An antibody Fv against bacterial ribosomal protein uS17

The starting design was an antibody Fv that sat across the strands and adjoining loops of uS17, a protein of the bacterial small ribosomal subunit. All structures and binding outcomes here were computed, and none was measured. Residues are numbered sequentially along each chain, not by an antibody scheme.

Target: MERDDKRGKRRKIIGTVVGNKMQKTIVVEVVNLLKHKKYGKYIKRASFYKTHDENNQAKIGDKVEIIETRPLSKTKTTKLVRIITK

Starting design: VH: QVQLQQSGPRLVRPSQTLSLTCAISGDSITREGIYWSWIRQSPSRGLEWLGRTYYHKKWKDDYAVSVKSRITVNPDTSRNQFTLQLNSVTPEDTALYYCARDNFFGEEDISAFDYWGQGTLVTVSS VL: QSALTQPASVSGSPGQSITISCTGTSSEVGNLQFVSWYQQHPDKAPKVLLYEVDKRPSGVSSRFSGSKSGNTASLTISGLQAEDQADYHCSSMISFSYLVFGGGTKLTVL

In silico complex, binder last:
């Protein structure tokens, strides 16, 4: 169970599937809310990740957990951990 | 072959509604993963994305913050077209208006604004 | 004002290489994964030149290449030709639901 212990210290990366047209690859939008200190309003900042989906199971609109991996290609550095909601 | 054909009036008075139509041939307005945008161009602001409509289980819209209170983009599935309505226009809305197909997130498709209408120069003047 | 900043103009002589930058200057700009570039000749609609930072559509010359580093995407035109004289625009997503263009760059071929 030592591998599972290392997993418990990683940040959960949560995002929404916005693209799934590629084989074994989805595009995940990860939104961070940043509080602007001066105005007190939240600012959305989105990053996009090409994420490995070995079984092509995620669909557009799915909320997913992803994790950083060794680069699988030039632009694919994350993989799908689980689908949170369908 | 996809083609986008624009139509609509070229002169609009201040405080009135700007209305333009984009007719689609060679593609379907309801095609999954495809987004239908309006973009305008002026010398002072360059290209400016205004908003889009698309179908995913239902019709959805996204609008630029700068025009969100005044804009509507409406699909018309029976005519395979979409419209821009921009309310309460001022001379600052004078621009060359384009419709464009937005196709992001595909390996086999170009992830960009890959087809554009011919452009419609709309002047807002008394 | 725009979340993406481009130089207003660049120039070069035939045969030279030039680079046009597109820099995210707003805190709203993320990782620039889906940058696209457009070429626009006078009185014409923009035409896709590059997508996903560095991919070329069929029919676009290999003289056009793209890259990114940090918060800046770049378009490089090698072997500059007179017909390359045009306006060049970059675009990216602030989020899935919000797209922006750079201010545009006028390229003059001397």
């Amino acid at each position: 169970m030592e591998r599972d212990d290392k997993r418990g210290k990683r940040r959960k990366i949560i995002g929404t599937v916005v693209g799934n047209k590629m084989q074994k690859t989805i595009v995940v939008e990860v939104v961070n809310l940043l509080k602007h200190k001066k105005y007190g309003k939240y600012i959305k900042r989105a990053s996009f990740y090409k994420t490995h989906d070995e079984n092509n199971q995620a669909k557009i609109g799915d909320k997913v957990e992803i994790i950083e991996t060794r680069p699988l290609s030039k632009t694919k550095t994350t993989k799908l951990v689980r689908i949170i909601t369908k | 072959q996809v083609q986008l054909q624009q139509s609509g009036p070229r002169l609009v008075r201040p405080s009135q509604t700007l209305s333009l139509t984009c007719a689609i041939s060679g593609d379907s307005i309801t095609r999954e993963g495809i987004y239908w945008s309006w973009i305008r161009q002026s010398p002072s602001r360059g290209l400016e994305w205004l908003g889009r409509t698309y179908y995913h289980k239902k019709w959805k819209d996204d609008y630029a913050v700068s025009v969100k209170s005044r804009i509507t983009v409406n699909p018309d599935t029976s005519r395979n077209q979409f419209t821009l309505q921009l309310n309460s226009v001022t001379p600052e809305d004078t621009a060359l208006y384009y419709c464009a197909r937005d196709n992001f997130f595909g390996e086999e498709d170009i992830s960009a604004f890959d087809y554009w209408g011919q452009g419609t120069l709309v002047t807002v003047s008394s | 004002q725009s979340a993406l900043t481009q130089p207003a103009s660049v120039s070069g002589s035939p045969g030279q290489s030039i680079t046009i930058s597109c820099t995210g200057t707003s805190s709203e700009v993320g990782n620039l994964q889906f940058v696209s570039w457009y070429q626009q000749h006078p009185d014409k609609a923009p035409k896709v030149l590059l997508y996903e930072v560095d991919k070329r559509p069929s029919g676009v010359s290999s003289r056009f290449s793209g890259s990114k580093s940090g918060n800046t995407a770049s378009l490089t035109i090698s072997g500059l030709q007179a017909e390359d004289q045009a306006d060049y625009h970059c675009s990216s997503m602030i989020s899935f639901s919000y797209l922006v263009f750079g201010g545009g760059t006028k390229l003059t071929v001397l």

Heavy F105 lay on target V18, G19, V27 and F48, and heavy H56 on target I60. Light Q33, F34 and M93 gathered around target F48, while light N31 rested on target S47 and hydrogen-bonded to the F48 backbone. Light F96 met target V18 and E29, and light E28 met target I43. Light E52 and D54 formed salt bridges with target K50 and K74 respectively, and light K55 sat near the like charge of K50.

The first step, light S27D/D54Y, ranked worse than the start. Light S27 had only brushed target L34, I43 and R45, but D54 had paired with target K74, a salt bridge that tyrosine cannot make. That may explain the loss, though the variant had no reliable pose to inspect.

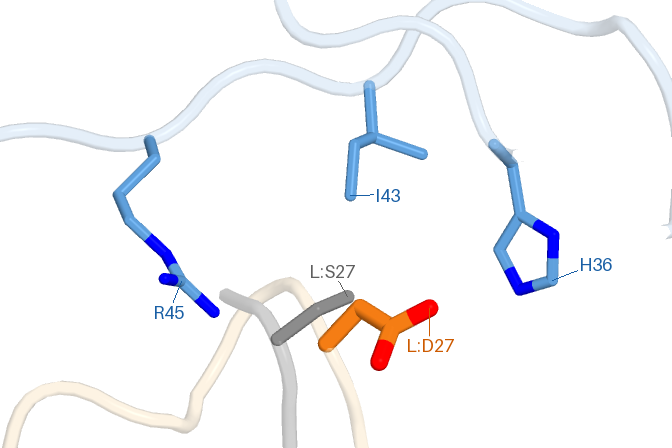
Light S27D near target H36, I43 and R45, with the old side chain gray, the new one orange and target residues blue. In every panel, a dashed line is a polar contact in that particular model; only those that persist from model to model count as bonds in the text.

With heavy F105S and light N31M, computed binding went down sharply. Serine lacks the ring that had covered target V18 and V27, and methionine lacks the amide suited to bonding with the target F48 backbone. Either change could account for the uncertain placement of this Fv.

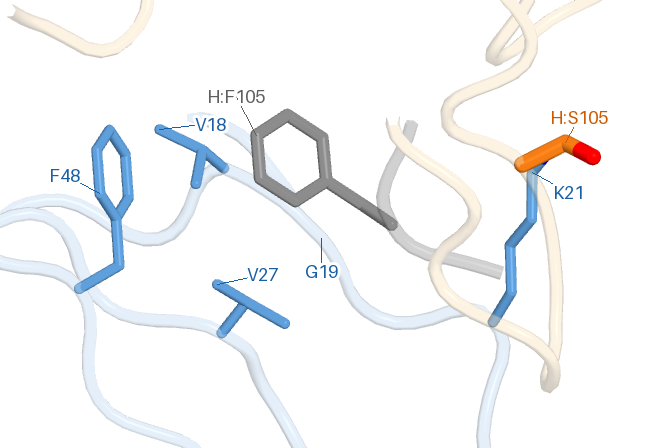
Heavy F105S, overlaid on the earlier pose, with target V18, G19, K21, V27 and F48.

Heavy G33W/G106K made a much poorer predicted binder. Heavy G33 had no stable target contact, and G106 grazed target K21. Lysine may have repelled K21, or the loops may not have accommodated such large side chains, but no dependable pose emerged to decide the matter.

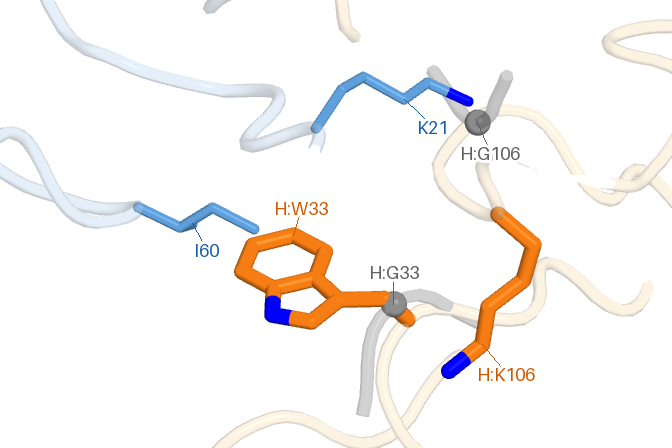
Heavy G33W/G106K with target K21 and I60.

Light E52R/D54R brought a large predicted loss. Both acids in the second light loop became positive, and the pose was no longer well defined. The salt bridges to target K50 and K74 had probably given way to repulsion.

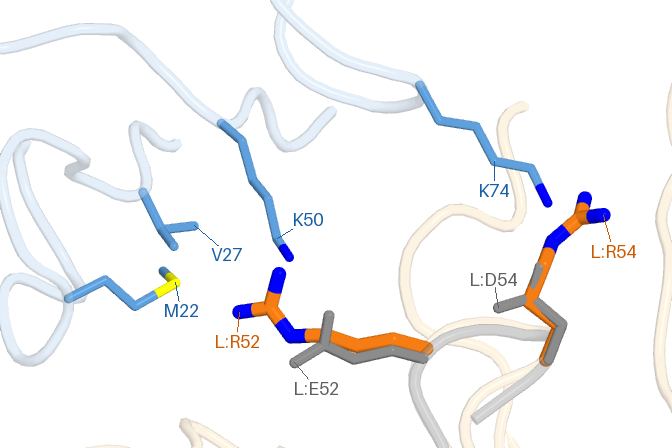
Light E52R/D54R on the earlier pose, with target M22, V27, K50 and K74.

Predicted binding was weaker with heavy E107S and light G30E. Heavy E107 had held no steady contact, and light G30 only skimmed target R45, A46 and S47. With the variant's position uncertain, these contacts did not explain the result.

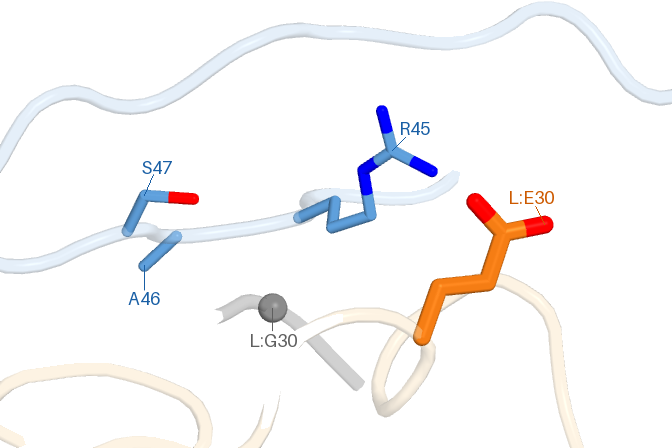
Light G30E on the earlier pose, beside target R45, A46 and S47.

Light N31R/I94S ranked far worse. Light I94 had hardly reached target A46, so suspicion fell on position 31, where a long, positive arginine seemed unlikely to reproduce asparagine's bond to the target F48 backbone. The new contacts could not be assigned.

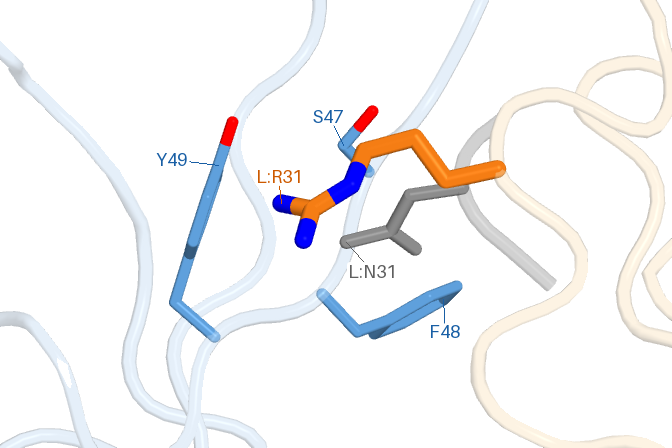
Light N31R on the earlier pose, with target S47, F48 and Y49.

Light G30E/I94L lowered computed binding. Both original residues had lain at the fringe of the interface near target A46, and the variant had no trustworthy pose. G30E had now appeared in two losses, hinting that the loop needed glycine's small size or flexibility, though it was never tested alone.

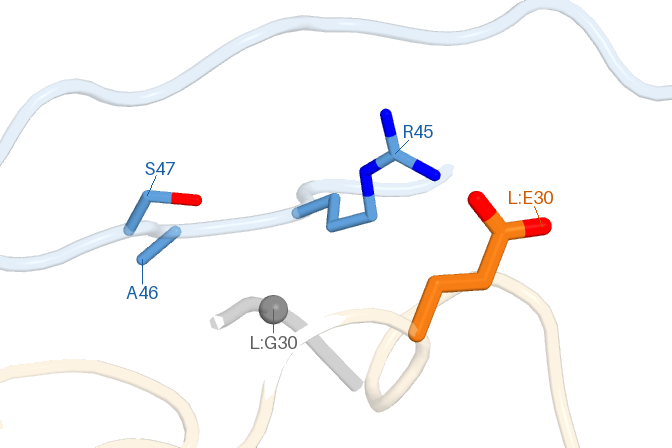
Light G30E superimposed on the earlier pose, with target R45, A46 and S47.

Heavy G33D with light Q33E gave a large predicted gain over the start. Heavy D33 packed against target I60, where glycine had made no lasting contact. Light E33 touched target F48 more lightly than glutamine had, and also brushed target K50 and T75. The added packing may have helped, as may two more acids facing a lysine-rich target, but their shares could not be separated. Both mutations were carried forward in the best design so far.

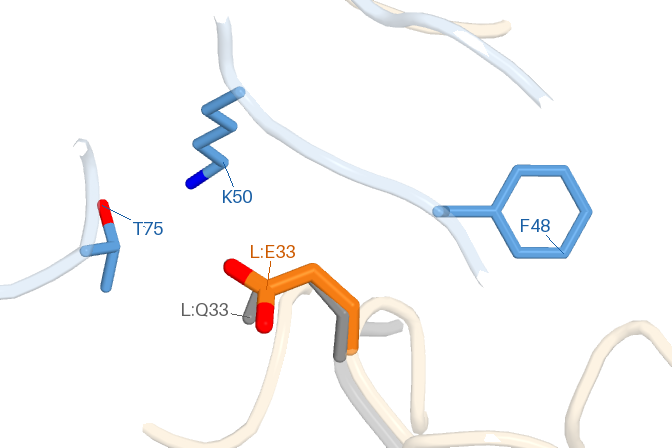
Light Q33E with target F48, K50 and T75.

On that background, light S27N/N31R made predicted binding much weaker. Light S27 had by then acquired a backbone hydrogen bond to target R45, and N31 still held target S47 and F48. The variant could not be placed reliably, and the recurrence of N31R again pointed toward the lost asparagine.

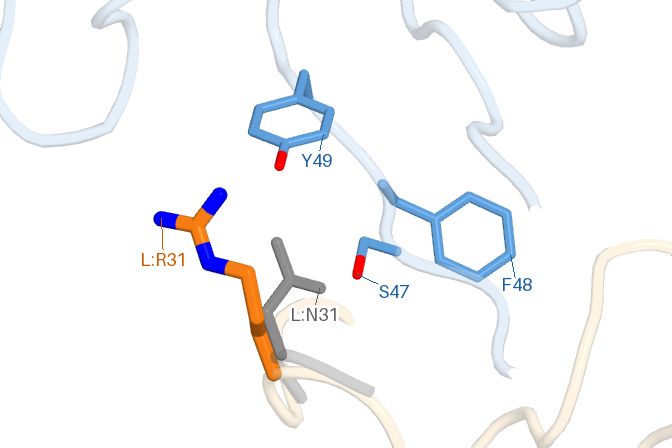
Light N31R beside target S47, F48 and Y49.

Light N31K/E33N ranked far worse than the best design so far. It replaced the residue bonded to the target F48 backbone and removed an acid near target K50, leaving the pose unresolved. Both changes made the loop more positive, which probably suited this basic surface poorly.

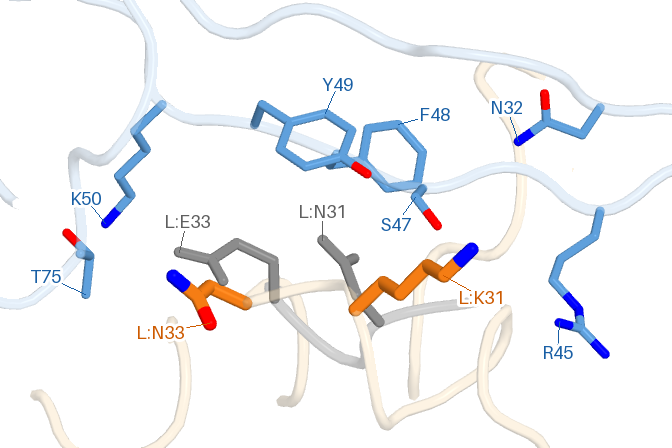
Light N31K/E33N on the earlier pose, with target residues including S47, F48, K50 and T75.

Computed binding fell steeply with light V29Y/E52R. Light V29 had only grazed target R45, whereas E52 had formed a salt bridge with target K50. Charge reversal was again a plausible cause, although without a firm pose, crowding by the tyrosine could not be excluded.

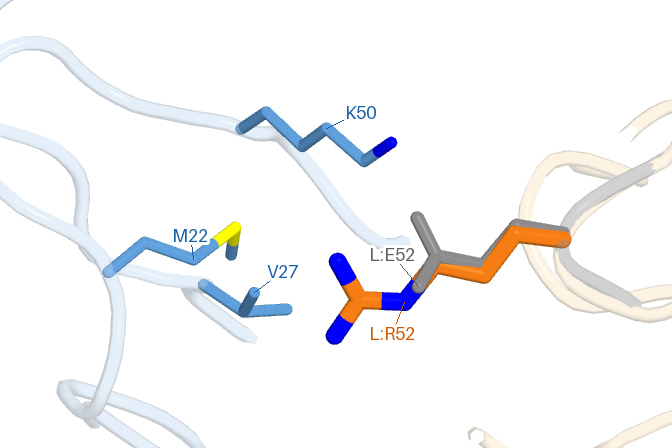
Light E52R on the earlier pose, with target M22, V27 and K50.

Heavy F105Y with light K55E made a better predicted binder. Phenylalanine had covered target V18, G19 and V27. Tyrosine lay across G19, N20, K21, T25 and V27, and its backbone hydrogen-bonded to that of N20. Heavy F104 now packed against target V18 and V27, and heavy H56 gained a hydrogen bond to the target I60 backbone. Light E55 made no steady contact, but removing the lysine presumably eased repulsion from target K50. Either mutation could have supplied the gain, and both were kept in the best design so far.

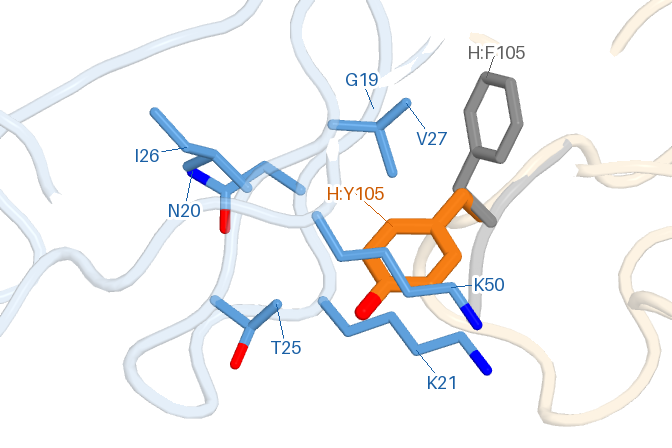
Heavy F105Y with target G19, N20, K21, T25, I26, V27 and K50.

The next step, heavy Y105F with light E33D, produced a large predicted loss. It removed the tyrosine that had reached target N20 and K21 and shortened light E33, which by then packed against target F48. No clear pose resulted, but since charge was unchanged, the missing hydroxyl or the shorter reach probably mattered.

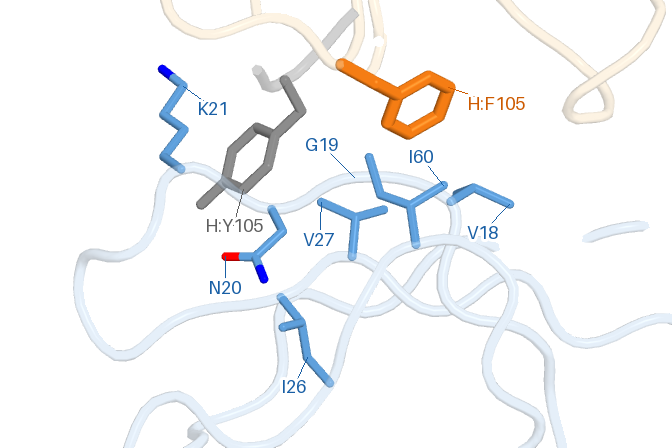
Heavy Y105F on the earlier pose, with target residues including V18, G19, N20, K21 and V27.

Heavy Y105F with light F96I ranked far worse. Heavy F105 returned to target V18, G19 and V27, without the N20 bond. Heavy H56 lost its bond to target I60, heavy F104 lost target V27, and light E52 lost a salt bridge to target K21, although heavy E107 picked up target M22. Light I96 kept its contact with target V18 and its backbone bond to E29. This suggested that tyrosine supported a wider network, though losing the light F96 ring may also have cost something.

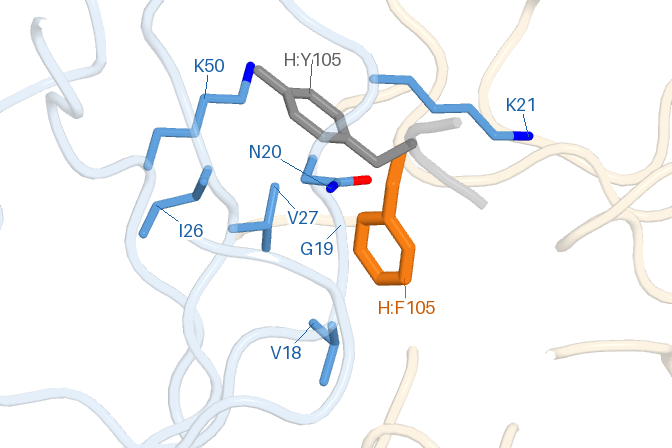
Heavy Y105F with target V18, G19, N20, K21, I26, V27 and K50.

Light N31K/E33N, now applied to the design carrying heavy Y105 and light E55, left predicted binding much weaker. Both replaced residues had engaged target F48, and the variant had no dependable pose. The added heavy-chain contacts apparently could not compensate for disturbing this loop.

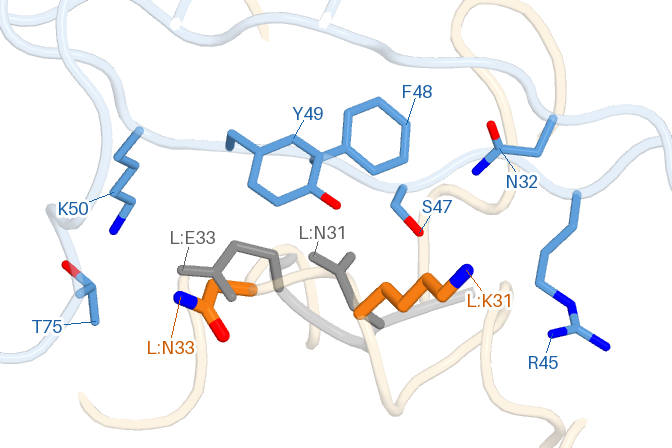
Light N31K/E33N overlaid on the earlier pose, near target residues including S47, F48, Y49 and K50.

Heavy F104W/E108Q was a poorer predicted binder. Tryptophan kept target V18 and hydrogen-bonded to its backbone but gave up V27, while Q108 lost a faint contact with target K21. Heavy Y105 shifted onto target M22 and K50, surrendering G19, K21 and the N20 bond, and heavy E107 also met M22. The larger ring may have displaced its neighbor at a cost that outweighed the new contacts.

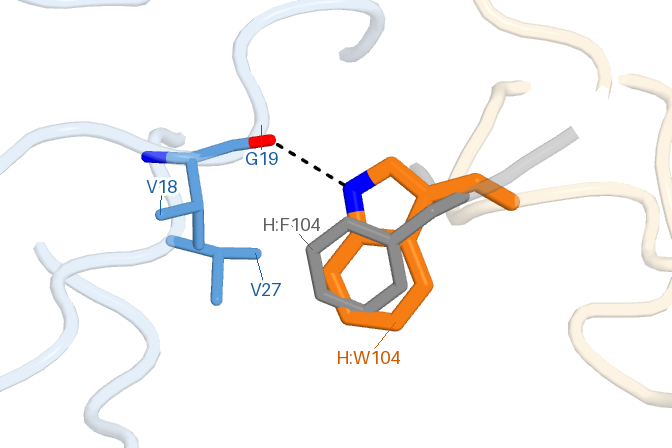
Heavy F104W with target V18, G19 and V27.

The best design overall came from the twelfth step and carried heavy G33D/F105Y and light Q33E/K55E. It ranked far better than the start, and its interface was predicted with confidence.

Final design: VH: QVQLQQSGPRLVRPSQTLSLTCAISGDSITREDIYWSWIRQSPSRGLEWLGRTYYHKKWKDDYAVSVKSRITVNPDTSRNQFTLQLNSVTPEDTALYYCARDNFYGEEDISAFDYWGQGTLVTVSS VL: QSALTQPASVSGSPGQSITISCTGTSSEVGNLEFVSWYQQHPDKAPKVLLYEVDERPSGVSSRFSGSKSGNTASLTISGLQAEDQADYHCSSMISFSYLVFGGGTKLTVL

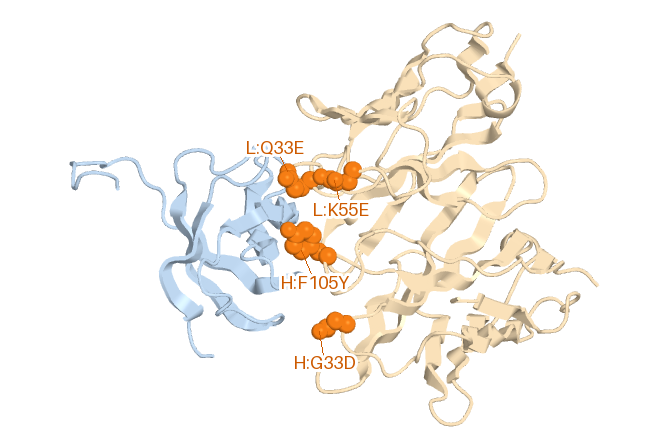
The whole final complex, with the target pale blue, the binder pale orange and side chains that differ from the start as orange spheres.

The predictions favored aromatic cover over the target surface around V18 and V27, with phenylalanine at heavy 104 and light 96, and tyrosine at heavy 105 reaching target N20 and K21. Around target F48, they favored asparagine at light 31 for the backbone bond and glutamate at light 33, alongside light F34 and M93, which were never varied. Heavy D33 and H56 held target I60. The target's lysines were best met by acids, with light E52 facing K21 and K50, light D54 facing K74, and glutamate replacing lysine at light 55.

Because mutations came in pairs, each single-position preference remained an inference. The predictions went against positive residues at light 31, 52 and 54, a small residue at heavy 105, and extra bulk at heavy 104 or 106. Negative charge alone was not enough, since variants with light S27D, G30E or E33D all ranked worse. Acids appeared to help only where their position and length fitted the target.